The starting design was a 67-residue helical minibinder that lay with its first and third helices against a bacterial ferric uptake regulator of the Fur family. All structures and effects on binding described here were computed, not measured, and may be mistaken.

Target sequence: MGIIKYKTKQQELLLSCFKAMQGRHFTAEDVSAYFQKKNISIGIATIYRQIEKFVAQGVVQKYFLGEQNAACFQYMGEECHKEVSHFHLKCEKCGTLIHLECHDLEKLSSHLMADHGFTLDPFRTVFYGLCKNCSHAANSL

Starting design: GTFEALLDYLYRESKRLARQGRTEAIRELFERALRNSDLSDRQRRFLRDFQREIIEEAEEAIRRRRN

A model of the two together, with the target as the first chain:
């Protein structure tokens, strides 16, 4: 799913915006502000509608990981990624969101279902801690 | 933050109401949010532009189905 074969001019503008925000999660308001700075007029309802299309195609991933469970998004790339489950780590110091495809965490999900009857929701699940750089910086005085 | 969560809620509910053809309910949804939310003047203007855009799209969709 999610093969992008045809792009409108508006979709190309949005993809350029997403690439500029690569490595960060963003909101529809962030996208709106990006285009306002460039004097490009795109309404917020249009931005939401287009982001939802990119989410359906796997180009953008939607998360409910923002403050107060607000929706946020991340650019995943233009190629289709059929991800069964992703795990997310968030650094409490720098705010970096780390994406993991980790077999041991998949085993954890299976364990929760098999032994505790709990189905994990990966789009609402985040492990908070310190990334390597922030943990290393804390030890390097 | 809180404003971003409000935008997401308003969009999702407006989409649901638009599919039901309930354009007046969309207007009321935004008016309640504007009354009940602690918003800056900039955020209020943003929501009114958002409301106008959503309603125009919903009304346009209704006209297309009748023509």
């Amino acid at each position: 799913m999610g093969i992008i074969k045809y792009k409108t001019k508006q979709q190309e503008l949005l993809l350029s915006c997403f690439k500029a925000m690569q490595g960060r999660h963003f909101t529809a308001e962030d996208v709106s502000a990006y285009f306002q700075k460039k004097n490009i007029s795109i309404g917020i309802a249009t931005i939401y509608r287009q982001i939802e299309k990119f989410v359906a195609q796997g180009v953008v991933q939607k998360y409910f990981l923002g403050e107060q469970n607000a929706a946020c998004f991340q650019y995943m790339g233009e190629e289709c990624h059929k991800e069964v489950s992703h795990f997310h780590l968030k650094c409490e110091k720098c705010g970096t969101l780390i994406h993991l495809e980790c077999h041991d965490l998949e085993k954890l999900s299976s364990h929760l279902m098999a032994d505790h009857g709990f189905t994990l929701d990966p789009f609402r699940t985040v492990f908070y801690g310190l990334c390597k750089n922030c943990s290393h910086a804390a030890n390097s005085l | 933050g809180t404003f971003e969560a409000l935008l997401d809620y308003l969009y999702r509910e407006s989409k649901r109401l638009a599919r039901q053809g309930r354009t007046e309910a969309i207007r009321e949804l935004f008016e309640r949010a504007l009354r009940n939310s602690d918003l800056s003047d900039r955020q209020r203007r943003f929501l009114r532009d958002f409301q106008r855009e959503i309603i125009e799209e919903a009304e346009e969709a209704i006209r297309r189905r009748r023509n």

On binder helix 1, F3, E4 and A5 rested against target E29, T27 and A70, respectively. Binder L7, D8 and Y11 gathered around target Y48, while Y11 and K15 reached target E52. On helix 3, binder F46, F50, E53 and I54 covered target G43 to A45, and E57 paired with target R49. Each change below was made in the binder and judged against the running best, initially this design.

Candidate 1 carried D8R, and predicted affinity fell. Binder D8 had formed a salt bridge with target K62 and a backbone hydrogen bond with target Y48. Arginine would put a positive charge beside that lysine, a plausible cause, although the complex could not be modelled reliably enough to tell. The change was dropped.

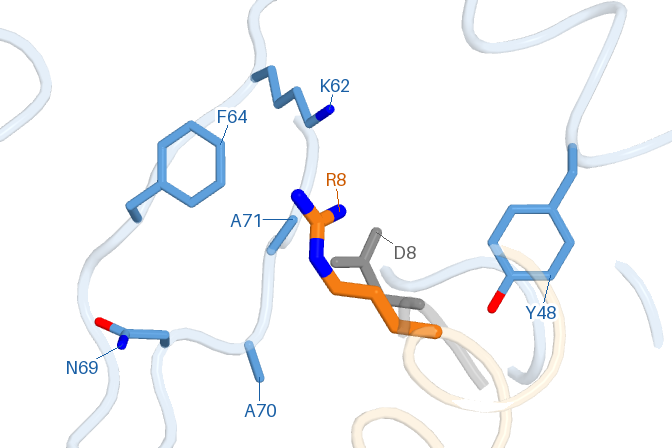
D8R near target Y48, K62 and A71, with the old side chain in gray, the new one in orange and target residues in blue. Each close-up shows one of several predicted models, with close polar atoms joined by dashes; the discussion ignores those that don't recur across predictions.

Candidate 2 combined A5G, L7F and E57L, with a negative predicted effect, and was discarded. Binder A5 and L7 had lain against target A70 and Y48, and E57 had paired with target R49. Glycine can loosen a helix, phenylalanine needs more room, and leucine cannot form a salt bridge. With the binder's placement uncertain, any of these could have been responsible.

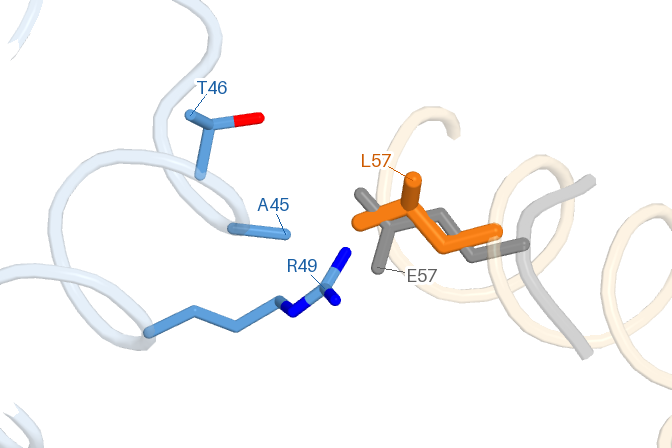
E57L with target A45, T46 and R49.

In candidate 3, F46Y was expected to hurt. The binder's phenylalanine had rested on target I44, and an added hydroxyl may be poorly suited to that nonpolar contact. No dependable binding arrangement emerged to support this reading, and the starting design remained the running best.

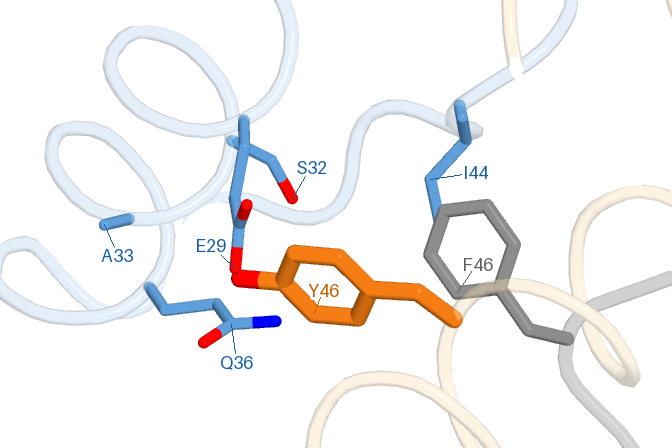
F46Y with target E29, S32 and I44.

Candidate 4 introduced D8M, F50M and E57D, and predicted affinity rose sharply. Binder M8 gave up the salt bridge to target K62 but kept the backbone hydrogen bond to Y48 and settled against Y48, A71 and F73, a nonpolar patch that plausibly suits methionine. Binder M50 touched only target I44, whereas phenylalanine had also reached A45 and Y48. Binder D57 preserved the pairing with target R49, and Y11 gained contact with target A45. The benefit could not be assigned to one change, and all three entered the new running best.

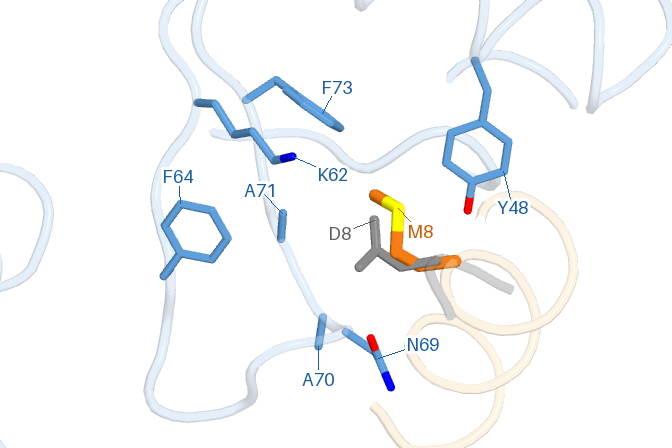
D8M with target Y48, K62, A71 and F73.

R12E, in candidate 5, was predicted to be advantageous and was carried forward. Binder R12 had no lasting contact with the target, and the glutamate only grazed target K62. Reversing the charge near that lysine may have improved the electrostatics, but so faint a contact explained little.

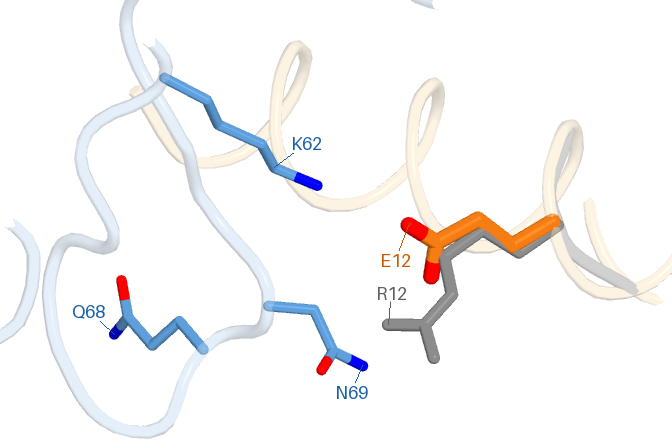
R12E with target K62, Q68 and N69.

Candidate 6 brought E31D, F46L and I54L together and left predicted affinity about the same. Binder position 31, on helix 2, stayed clear of the target. Binder L46 kept the contact with target I44 but lost the one phenylalanine had made with S32, L54 took over from isoleucine against target A45, and M50 gained contact with target Y48. Nonpolar packing thus seemed largely preserved. The running best was unchanged.

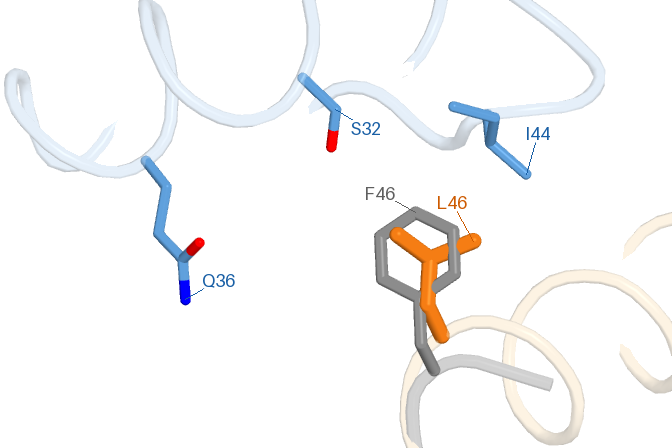
F46L with target S32, Q36 and I44.

For candidate 7, with E4N, F46L and E56A, the predicted effect was positive. Binder E4 had hydrogen-bonded to target Y48 but sat close to the like-charged E29. The neutral asparagine stayed against target T27 and bonded instead to the backbone of A71, probably relieving repulsion. Binder L46 again held target I44 without S32, and position 56 remained outside the interface. Binder L7 also gained contact with target I44, while M8 lost its packing against Y48. The three changes, whose effects were not separated, were kept in the new running best.

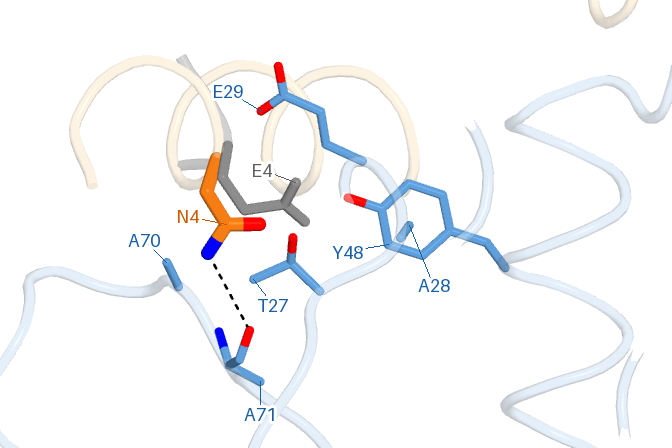
E4N with target T27, E29, Y48 and A71.

Candidate 8, comprising E13Q, K15T and I54L, was predicted to be tolerated, without gain, and was not adopted. Binder position 13 had no stable partner, and L54 covered target A45 as isoleucine had. Threonine at 15 lost the salt bridge to target E52, but binder E12 also ceased to sit near that like charge, possibly offsetting the loss.

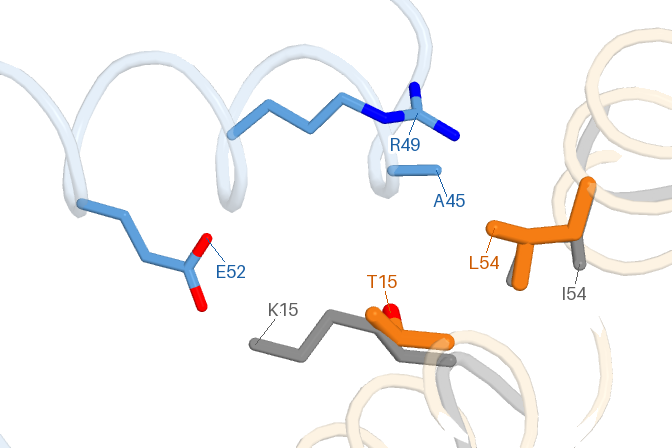
I54L and K15T with target A45, R49 and E52.

In candidate 9, R32Q had an essentially neutral predicted effect and was set aside. Neither side chain at this position on binder helix 2 engaged the target consistently.

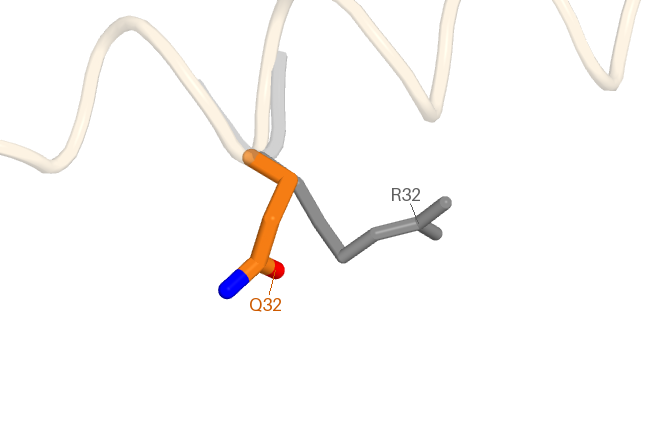
R32Q, with no target residue near enough to be drawn.

Candidate 10 carried K15T alone, and predicted affinity held level. The salt bridge to target E52 again disappeared, along with the unfavorable approach of binder E12 to E52. Binder M8 gained packing against target Y48 and F73, and M50 against Y48. The salt bridge therefore appeared dispensable, though the running best retained K15.

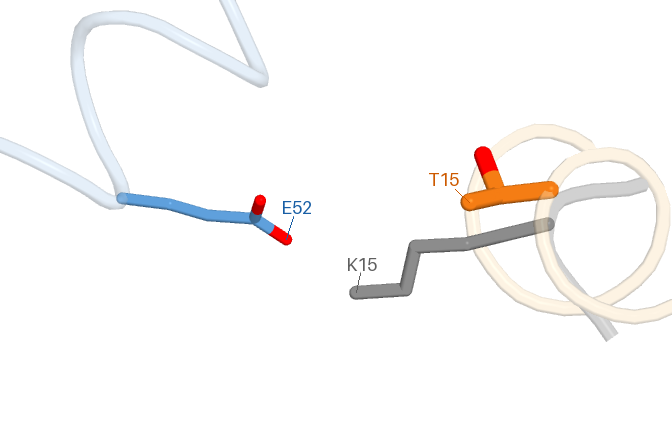
K15T with target E52.

Candidate 11 joined N4F, A5V and L7K and was predicted to be severely damaging. Binder N4 had bonded to the backbone of target A71, A5 had brushed target Q68 and A70, and L7 had nestled against target I44 and Y48. Phenylalanine has no hydrogen-bonding side chain, valine favors helices less than alanine, and lysine would bring charge onto a hydrophobic surface. These explanations stayed tentative because the binder could not be placed with confidence. None of the changes was kept.

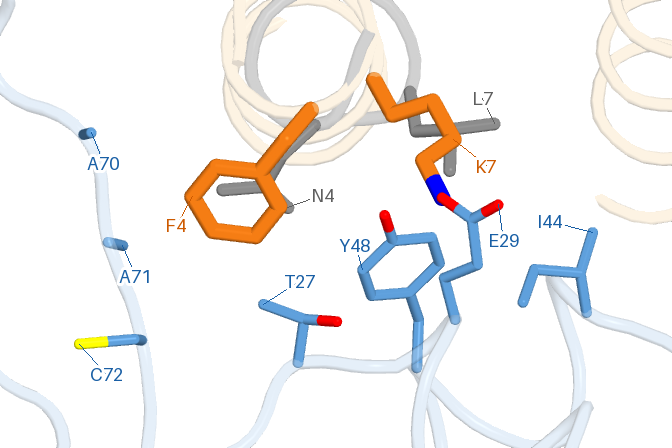
N4F and L7K with target T27, I44, Y48 and A71.

E13Q by itself, candidate 12, was expected neither to help nor to hurt, and was not retained. Binder position 13 made no persistent target contact with or without its charge.

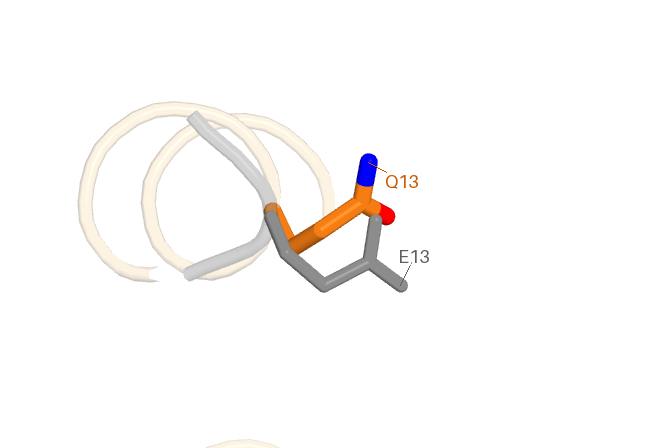
E13Q, with no target residue within drawing range.

With Y11H, candidate 13, predicted affinity fell. Binder Y11 had spanned target A45, Y48, R49 and E52 and hydrogen-bonded to E52. Histidine kept that bond and the packing on Y48 and E52, but no longer reached A45 or R49. Although binder M50 picked up contact with target Y48, the smaller ring apparently covered too little of this helix, and tyrosine stayed.

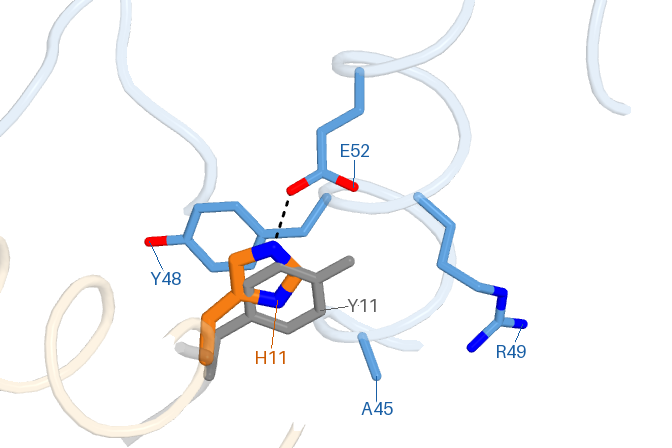
Y11H with target A45, Y48, R49 and E52.

Candidate 14, T2R, made little predicted difference and was not carried forward. Binder T2 had hydrogen-bonded to target Q68 in the starting design but lacked a regular partner in the running best, and arginine merely skimmed Q68.

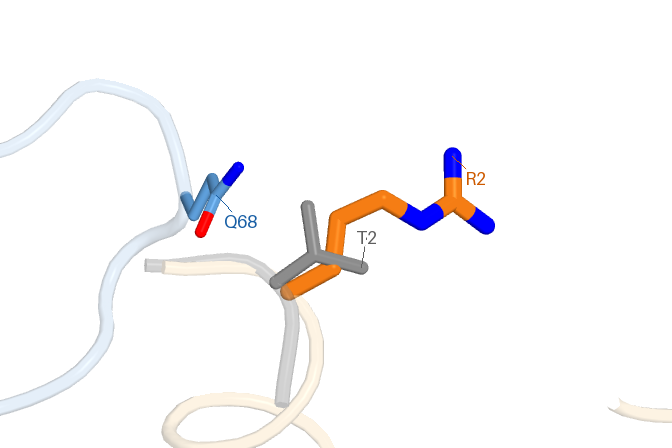
T2R with target Q68.

Candidate 15 combined Y11L, K15G and M50L, and the predicted effect was strongly negative. Binder L11 retained only target Y48, losing A45, R49 and E52, including the hydrogen bond. Binder G15 gave up the salt bridge to target E52, and E12 no longer lay near that residue. Binder L50 added target A45 to its contact with I44, while M8 gained packing on target Y48 but lost its backbone hydrogen bond there and its contact with A70. Given the Y11H and K15T results, losing tyrosine was a likely contributor, perhaps compounded by glycine destabilizing the helix. The set was discarded.

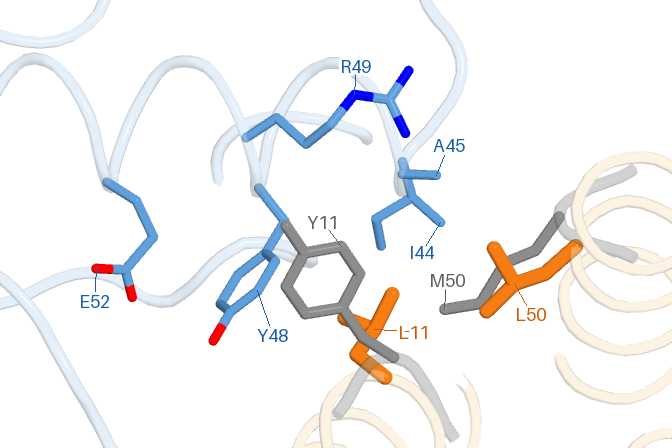
Y11L and M50L with target I44, A45, Y48, R49 and E52.

In candidate 16, D41G, E53Q and D57E together were expected to hurt and were dropped. Binder E53 had hydrogen-bonded to the backbone of target I44, A45 and T46 and to the T46 side chain, and had paired with target R49. Glutamine kept the packing and the bonds to the A45 backbone and T46 side chain but lost the rest. Binder E57 still paired with target R49, and position 41 stayed off the interface. A carboxylate suits the exposed backbone amides at the start of a helix, so its loss at 53 was a plausible cause, though not an isolated one.

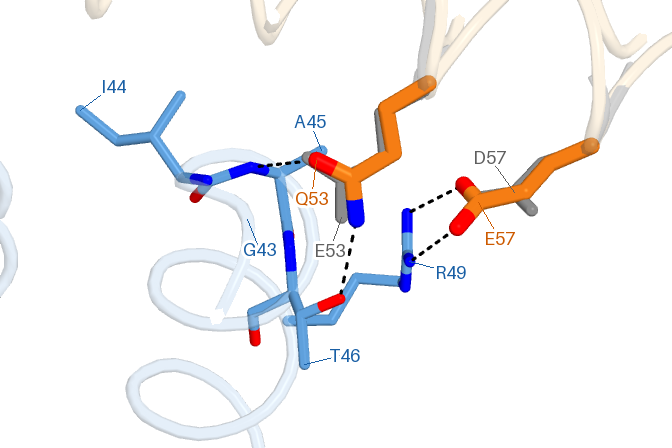
E53Q and D57E with target G43, I44, A45, T46 and R49.

The overall best was candidate 7, which carried E4N, D8M, R12E, F46L, F50M, E56A and E57D. Its interface was modelled with confidence and included a salt bridge from binder R42 to target E29. Its predicted affinity was far above that of the starting design.

Final design: GTFNALLMYLYEESKRLARQGRTEAIRELFERALRNSDLSDRQRRLLRDMQREIIADAEEAIRRRRN

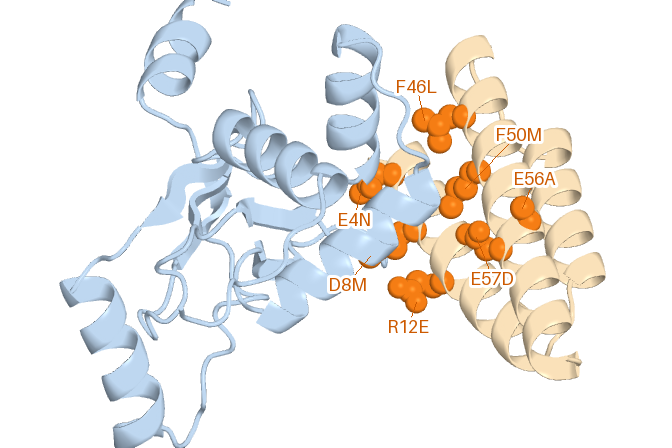
The whole final complex, with the target in pale blue, the binder in pale orange and side chains differing from the start as orange spheres.

Overall, the predictions favored nonpolar binder side chains around target I44, A45, Y48 and A71: leucine at 7, methionine at 8 and 50, leucine or phenylalanine at 46, and isoleucine or leucine at 54. They favored tyrosine at 11, spanning target A45 to E52, and glutamate at 12, near target K62. The best design also had a neutral hydrogen-bonding residue at 4 and acidic residues at 53 and 57 facing target R49, although support for these, as for most of the nonpolar choices, came from combined changes. Binder positions 2, 13, 15 and 32 accepted polar replacements. The predictions argued against arginine at 8, tyrosine at 46 and smaller side chains at 11 and, less directly, against charge at 7, an aromatic ring at 4 or 7, and loss of the acid at 53 or 57.